# Fitting a minibinder to a Blastocystis S-phase kinase-associated protein

This site on the S-phase kinase-associated protein from Blastocystis poses a mixed chemical problem. Nonpolar side chains lie beside a stretch rich in aspartate and glutamate, so a binder has to cover an oily surface while accommodating charged groups next to it.

Target sequence: MKGQRHQNPNSQKQHRNTFTMSKVVKVLSKEGKEVDFSEEAAKTSKYLQTVLKEDPTCTSISTTIPCASLEIARDFLEYHVNKPMASIPKPLTDNQNFRNNIEDDFDSDLVMRLNRDEIFDLLYAAQTLQNESLVSLSAAYTASLINGKNVTELREFFQVEDDLTEEEKLQIDKENACFRI

Starting binder, 68 residues: MSKLEKLEKEFEEIVKKYPNFKQAKDFLELFRSKSFSEDDKKAMILLLGYAFNVGAEFSPERLVKFSE

In silico complex, binder last:
């Protein structure tokens, strides 16, 4: 006897479940990989919110954000849906221990594990998504890393060549001496 | 004047406002580097807001004006 195996999804139940379930927003990384945001988290990104308002039938939103950075941004937005991040002092109040400036260890842990390239990629992601809290967090941590660096250390940190002429450097010295008065 | 040149002039004016900004020379030298991208310059200005007392006046709104 030949058995027929058919999966008959209950279309009524699927429609009702779709109606009552949280919407997922698919965001594509620079590499074309999908990262899923809840609709609630997506609404905390001014960029994603704007796209969704302009095209509610959108199935996915493409970005130029590297996938690793997009995943970190997703985790931040999801965590803070119902728990707004506290303001970060400007300037920082503790220059020796960044964690003391940050109320929630989730936020300090999120950024303090990142290397230089990863934190700049996260800052780019935060600016692209237009989330002020994530911009503030990533910028504040980056600021803590540059505090106390001299120009040689800053060039290394920013990966900027020493490409000024002696004459240009002397002009800067003259301008800086003017400021001392 | 280009958008970058306007940003550079704004940076210089704020640095002048704070004559005791000890690292002013270092940041001017870095800011004028030929290899330093416009996005990195904007990021640096934002970072000054968190790193130094002088930078408290830098805000995302000012950076948006320059990027349009």
């Amino acid at each position: 006897m030949k058995g027929q195996r058919h999966q008959n999804p209950n279309s009524q139940k699927q429609h009702r479940n779709t109606f009552t379930m949280s919407k997922v927003v698919k965001v594509l990384s620079k590499e074309g990989k999908e990262v899923d945001f809840s609709e609630e988290a997506a609404k905390t990104s001014k960029y994603l919110q704007t796209v969704l308002k302009e095209d509610p039938t959108c199935t996915s939103i493409s970005t130029t954000i590297p996938c690793a950075s997009l995943e970190i941004a997703r985790d931040f937005l999801e965590y803070h849906v119902n728990k707004p991040m506290a303001s970060i002092p400007k300037p920082l109040t503790d220059n020796q221990n960044f964690r003391n400036n940050i109320e929630d260890d989730f936020d300090s842990d999120l950024v303090m594990r990142l290397n230089r390239d990863e934190i700049f990629d996260l800052l780019y992601a935060a600016q692209t998504l237009q989330n002020e809290s994530l911009v503030s967090l990533s910028a504040a941590y980056t600021a803590s890393l540059i505090n106390g660096k001299n120009v040689t250390e800053l060039r290394e940190f920013f990966q900027v060549e020493d490409d000024l002429t002696e004459e240009e450097k002397l002009q800067i010295d003259k301008e800086n001496a003017c400021f001392r008065i | 004047m280009s958008k970058l040149e306007k940003l550079e002039k704004e940076f210089e004016e704020i640095v002048k406002k704070y004559p005791n900004f000890k690292q002013a020379k270092d940041f001017l030298e870095l800011f004028r580097s030929k290899s330093f991208s416009e996005d990195d310059k904007k990021a640096m200005i934002l970072l000054l807001g968190y790193a130094f007392n002088v930078g408290a006046e830098f805000s995302p709104e000012r950076l948006v004006k320059f990027s349009e």

Every structure and outcome below came from computation, and nothing was measured in a lab. Each variant was built from the template, the best design up to that point, and compared with it. Swaps always refer to binder residues.

## Helices 2 and 3 along the acidic stretch

The first variant combined Phe27Ile and Arg32Lys in helix 2. Phe27 had rested on the target's Ile146 and Leu154, while Arg32 had lain against Ile172 and formed a salt bridge with Glu175. The variant ranked worse. Ile27 only grazed Leu154, and Lys32 kept Ile172 but lost the bridge. Either loss could have been responsible.

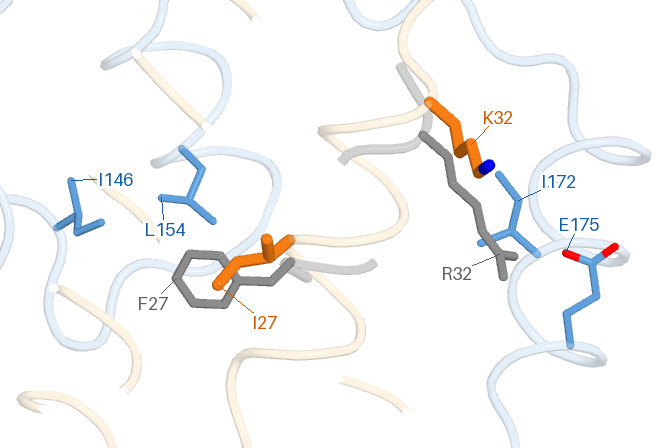
Phe27Ile and Arg32Lys near Ile146, Leu154, Ile172 and Glu175, with old side chains in gray, new ones in orange and target residues in blue. Only one of the repeated predictions is pictured each time, with dashes for its possible hydrogen bonds; the text counts only contacts that most of the models share.

Glu29Trp came with Arg32Tyr. Glu29 had bridged to the target's Arg155 and packed among Val151, Leu164, Lys169 and Ile172, close to the like charge of Asp162; Arg32 had paired with Glu175. The swaps were predicted to diminish binding. The model could not place this variant reliably, perhaps because two bulky, neutral rings had replaced two salt-bridging residues.

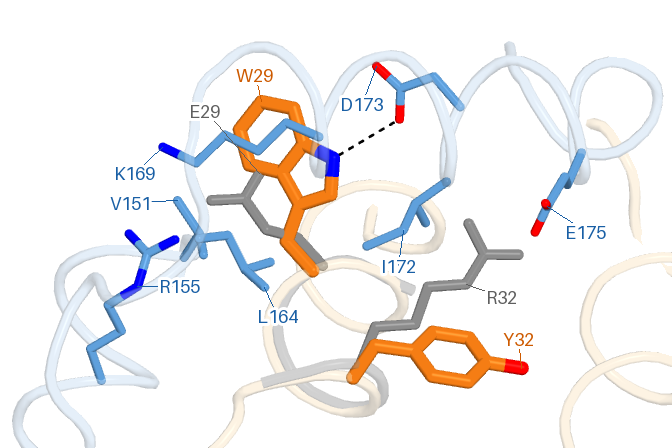
Glu29Trp and Arg32Tyr with the target's Val151, Arg155, Ile172 and Glu175.

Lys34Asp reversed a charge in helix 3, where the lysine had hydrogen-bonded with the target's Asp163 and bridged to Glu168. It ranked far worse, with no dependable pose. A carboxylate beside those two acids would probably be repelled.

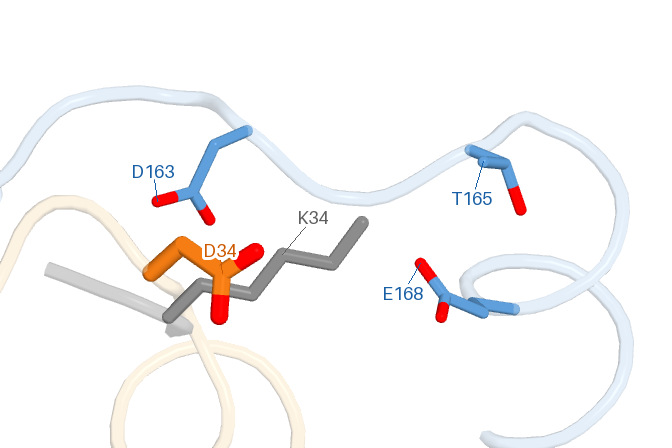
Lys34Asp laid onto the template's pose, beside the target's Asp163, Thr165 and Glu168.

Lys25Ser shortened a helix 2 residue that had bridged to the target's Asp173, packed against it and Asn176, and hydrogen-bonded to Asn176 through its backbone. Predicted binding diminished. Ser25 still touched Asn176 and hydrogen-bonded to Asp173, but a neutral hydroxyl was apparently a poor substitute for the ion pair.

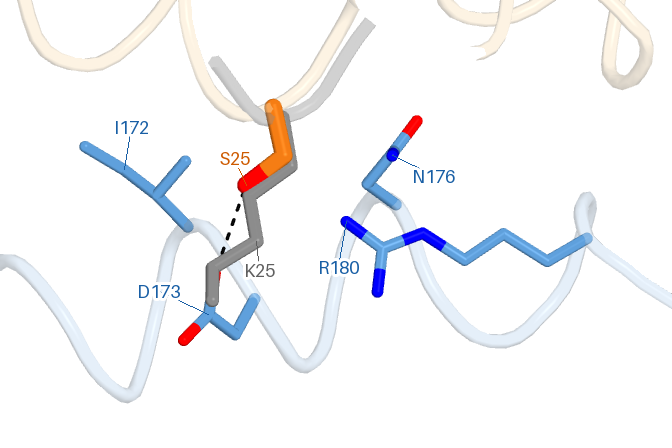
Lys25Ser next to the target's Asp173 and Asn176.

Lys25Asn put an amide in place of the same partner of Asp173 and Asn176. This variant ranked far worse and could not be positioned with confidence. The missing charge was again a likely factor, though no contacts were available to explain why asparagine fared worse than serine.

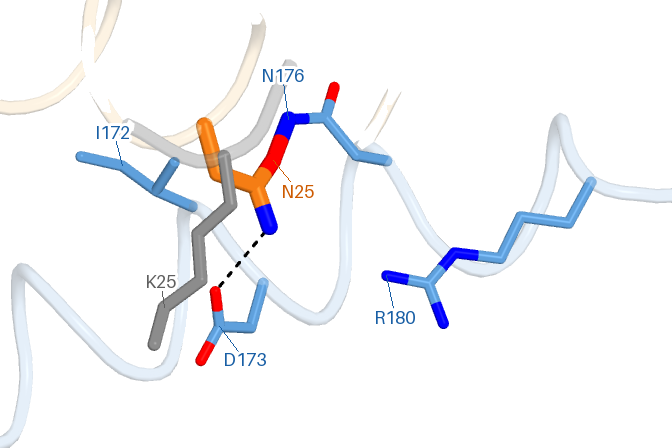
Lys25Asn among the target's Ile172, Asp173, Asn176 and Arg180.

Arg32Tyr and Lys34Asn together replaced the partners of the target's Glu175 and Glu168. They were predicted to diminish binding sharply, and the pose was uncertain. Removing two positive charges from an acidic surface was a plausible cause, but their shares could not be separated.

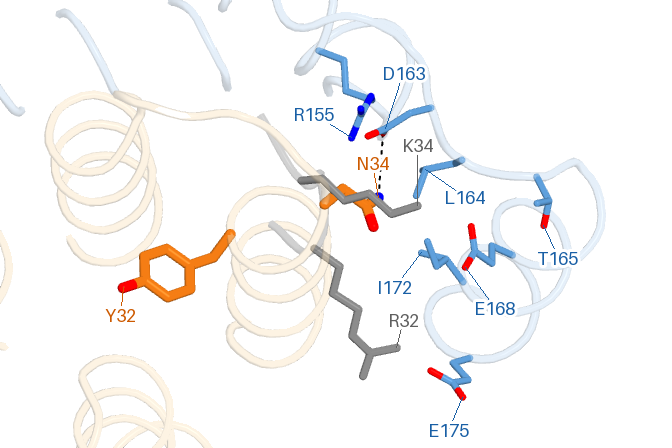
Arg32Tyr and Lys34Asn near the target's Asp163, Glu168, Ile172 and Glu175.

## Helix 4, the nonpolar surface and their neighbors

Tyr50Phe removed a hydroxyl from helix 4. The tyrosine had filled a target pocket lined by Ile88, Lys90, Leu92, Ser136, Ala139 and Ala140, hydrogen-bonding to Ser136 and, backbone to backbone, to Leu92. The variant ranked better and became the template.

The pose shifted: Phe50 merely brushed the target's Ile146, and the binder's Phe52 now occupied the pocket. The binder's Gln23 gained hydrogen bonds to the backbone of Ile146 and Gly148, while its Met44 and Leu47 left Phe158 and Ala139, respectively. The benefit therefore seemed to come from the rearrangement, since Phe50 itself touched so little.

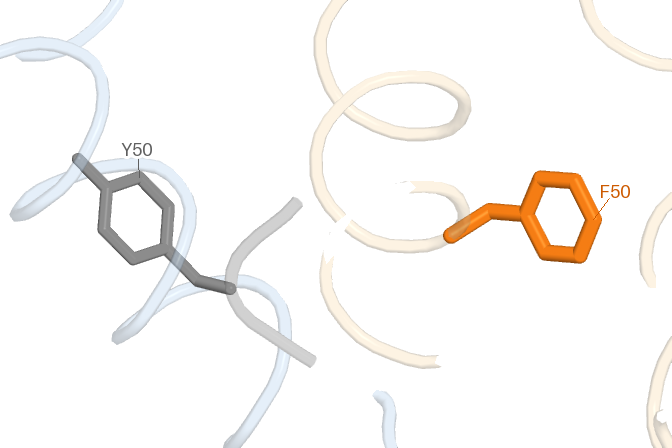
Tyr50Phe with the old binder laid onto the new pose, and no target residue near enough to draw.

Ser35Arg enlarged a helix 3 residue whose backbone had hydrogen-bonded to the target's Asp163. It ranked far worse. Arg35 kept that bond and added a salt bridge to Glu161, but the binder's Lys34 lost its bridge to Glu168. The new pair may have come at its neighbor's expense, although that exchange hardly explained so large a drop.

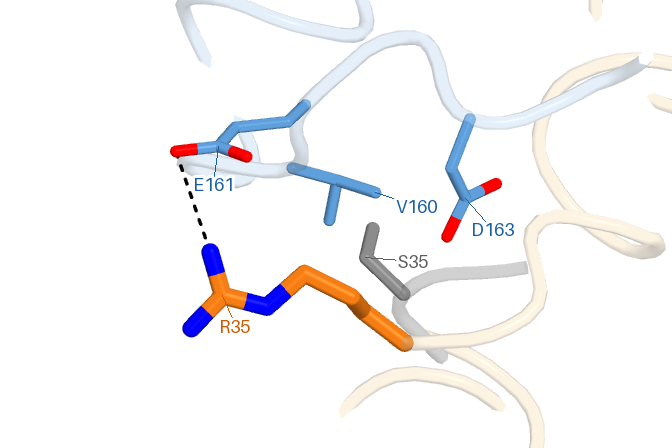
Ser35Arg beside the target's Val160, Glu161 and Asp163.

Phe27Arg and Phe52Glu charged two aromatic positions. Phe27 had covered the target's Ile146 and Leu154, and Phe52 had sat in the pocket around Leu92 and Ala139. The pair was predicted to diminish binding. Arg27 touched Leu154 and hydrogen-bonded to the backbone of Ile146 and Lys149, where the binder's Gln23 lost its own bonds. Glu52 retained only Lys90. Lost nonpolar packing was the likely cost, though neither swap was isolated.

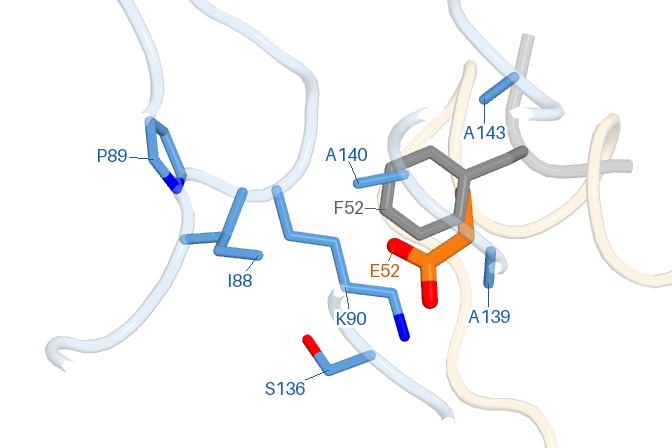
Phe52Glu with the target's Ile88, Lys90, Ser136, Ala139 and Ala140.

Phe27Met alone replaced the ring over the target's Ile146 and Leu154 with a flexible nonpolar chain. The result ranked far worse and had no trustworthy pose. Together with the isoleucine and arginine variants, it suggested that this patch suited a broad, rigid ring.

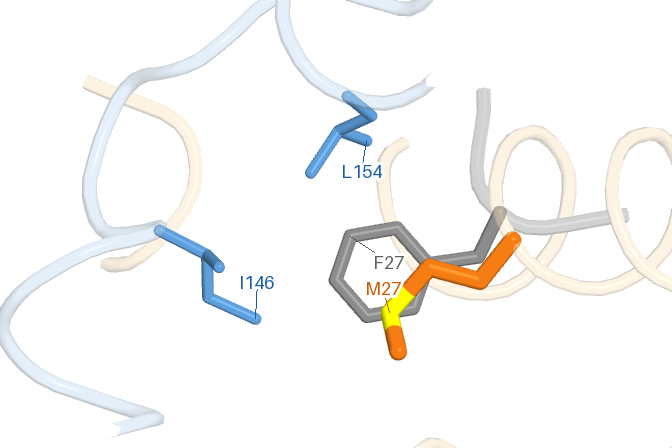
Phe27Met by the target's Ile146 and Leu154.

Asn53Leu changed a helix 4 residue that had packed against the target's Ala143 and Asn147, hydrogen-bonding to the backbone of the first and to the second. The swap was predicted to boost binding and was carried forward. Leu53 packed on both without those bonds, and the binder's Lys41 and Met44 gained contact with the target's Tyr124 and Gln127, respectively. Leucine sheds water more cheaply than an amide and favors helices, either of which may have helped.

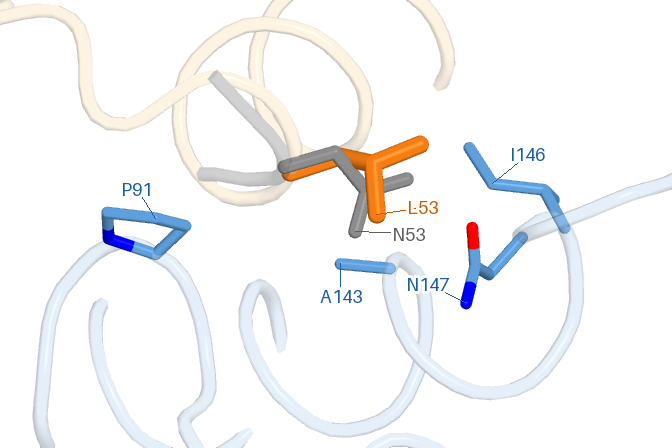
Asn53Leu amid the target's Pro91, Ala143, Ile146 and Asn147.

Glu29His was paired with Leu46Ser. Glu29 had bridged to the target's Arg155 while touching Val151, Lys169 and Ile172, and Leu46 had leaned on Phe158. This variant ranked worse. His29 kept the packing and hydrogen-bonded to Asp173, but the bridge was gone. Ser46 still touched Phe158, whereas the binder's Ile45 no longer did. The lost ion pair, thinner cover over Phe158, or both could have accounted for it.

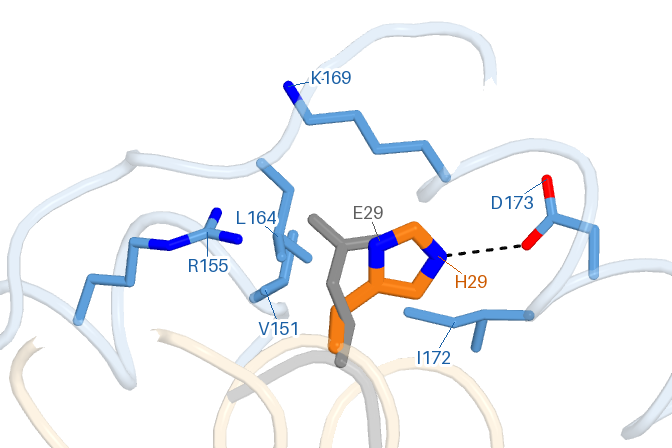
Glu29His with the target's Val151, Arg155, Lys169, Ile172 and Asp173.

## The rim of the interface

Lys41Arg in helix 4 arrived with Val64Phe in helix 5. Lys41 had bridged to the target's Asp121 and packed on Tyr124, and Val64 had touched Gln130. The variant ranked better, and both swaps entered the template. Arg41 preserved the lysine's contacts and added a hydrogen bond to the backbone of Phe120, while the binder's Leu48 reached the target's Val135. Phe64 had no consistent partner. Arginine's extra hydrogen-bond donors offered a possible explanation, but neither swap was tested alone.

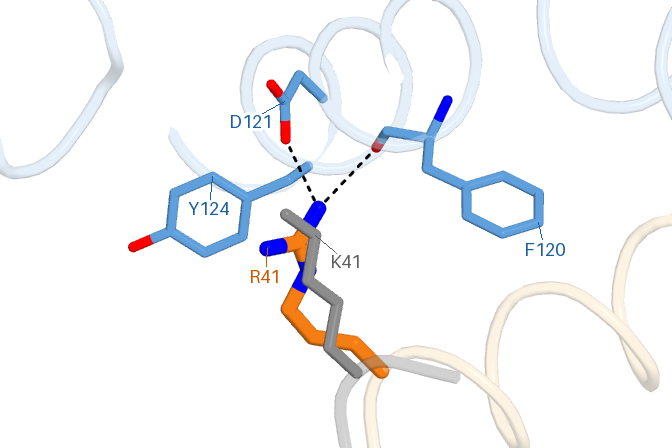
Lys41Arg next to the target's Phe120, Asp121 and Tyr124.

Asp40Lys reversed a helix 4 charge that had made no lasting contact with the target. Predicted binding diminished. Lys40 found no partner either, and the binder's Leu28 lost touch with the target's Ile172. The contacts gave no direct explanation.

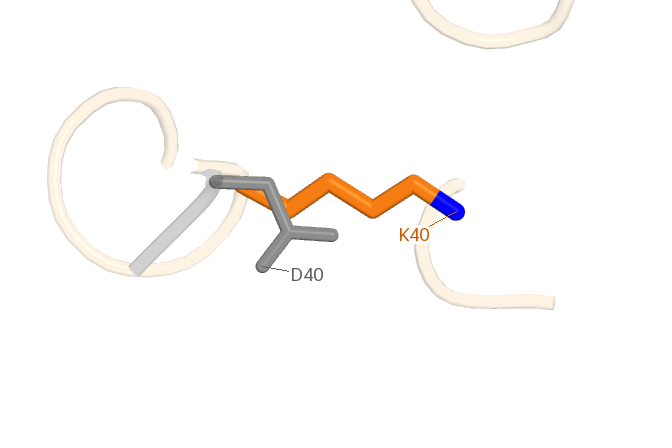
Asp40Lys, with no target residue close enough to be drawn.

Lys25Tyr placed a ring where the lysine had bridged to the target's Asp173 and touched Asn176. It ranked far worse. Tyr25 packed against Ile172, Asp173 and Asn176, and the binder's Pro60 met Gln127, but the salt bridge was absent. As with serine and asparagine, the lost positive charge was the likely problem.

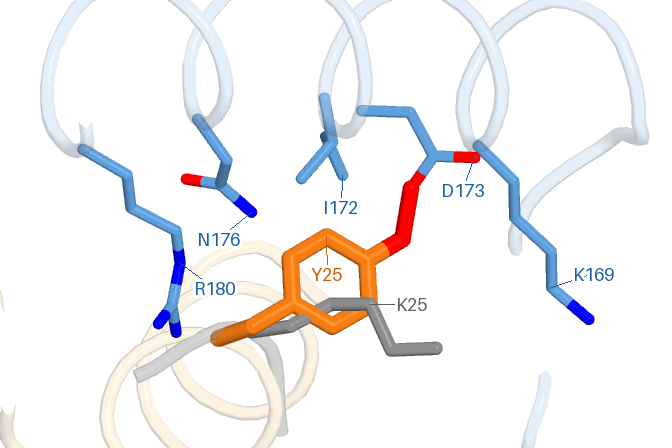
Lys25Tyr among the target's Lys169, Ile172, Asp173, Asn176 and Arg180.

Ser67Ile altered a tail residue that had no regular target partner. The swap was predicted to diminish binding. Ile67 only skimmed the target's Gln127, which the binder's Phe64 now also touched. Meanwhile the binder's Leu48 left Val135 and its Ala56 lost a backbone hydrogen bond to Lys90, so the tail may have unsettled better contacts elsewhere.

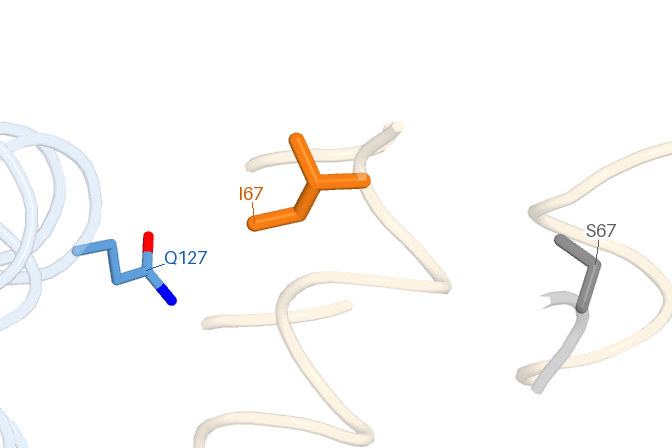
Ser67Ile near the target's Gln127, with the old binder laid onto the new pose.

## The whole interface

The best design carried Lys41Arg, Tyr50Phe, Asn53Leu and Val64Phe. It ranked far better than the start, and its interface was predicted with confidence.

Final binder: MSKLEKLEKEFEEIVKKYPNFKQAKDFLELFRSKSFSEDDRKAMILLLGFAFLVGAEFSPERLFKFSE

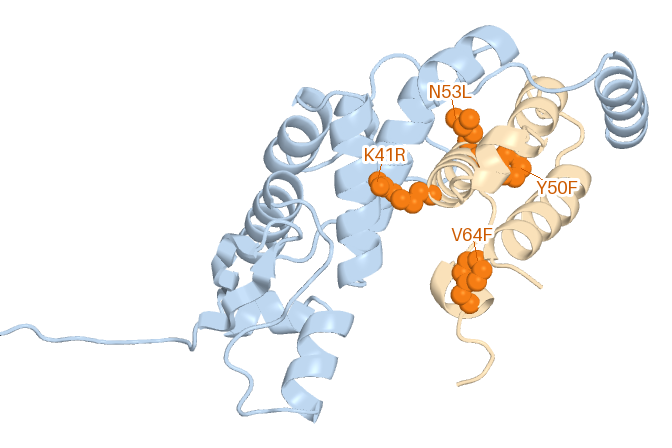
The final complex, with the target in pale blue, the binder in pale orange and side chains that differ from the start as orange spheres.

The predictions favored a nonpolar center. The binder's Phe27 covered the target's Ile146 and Leu154, Phe52 filled the pocket by Leu92, and Leu53 lay on Ala143. Its Leu30, Phe36, Ile45 and Leu46 surrounded the target's Phe158. At binder position 50, phenylalanine was preferred to tyrosine, apparently through a change of pose.

Around that center, the predictions favored specific ion pairs: binder Lys25 with target Asp173, Glu29 with Arg155, Arg32 with Glu175, Lys34 with Glu168, and Arg41 with Asp121. Single swaps supported Lys25 and Lys34 most directly; the others were changed only in combinations.

The modelled results argued against neutral residues at binder position 25, an acid at 34, and replacing the ring at 27. They also disfavored extra positive charge at 35 or 40 and isoleucine at 67: a new contact or a seemingly complementary charge was not enough when established pairings were lost.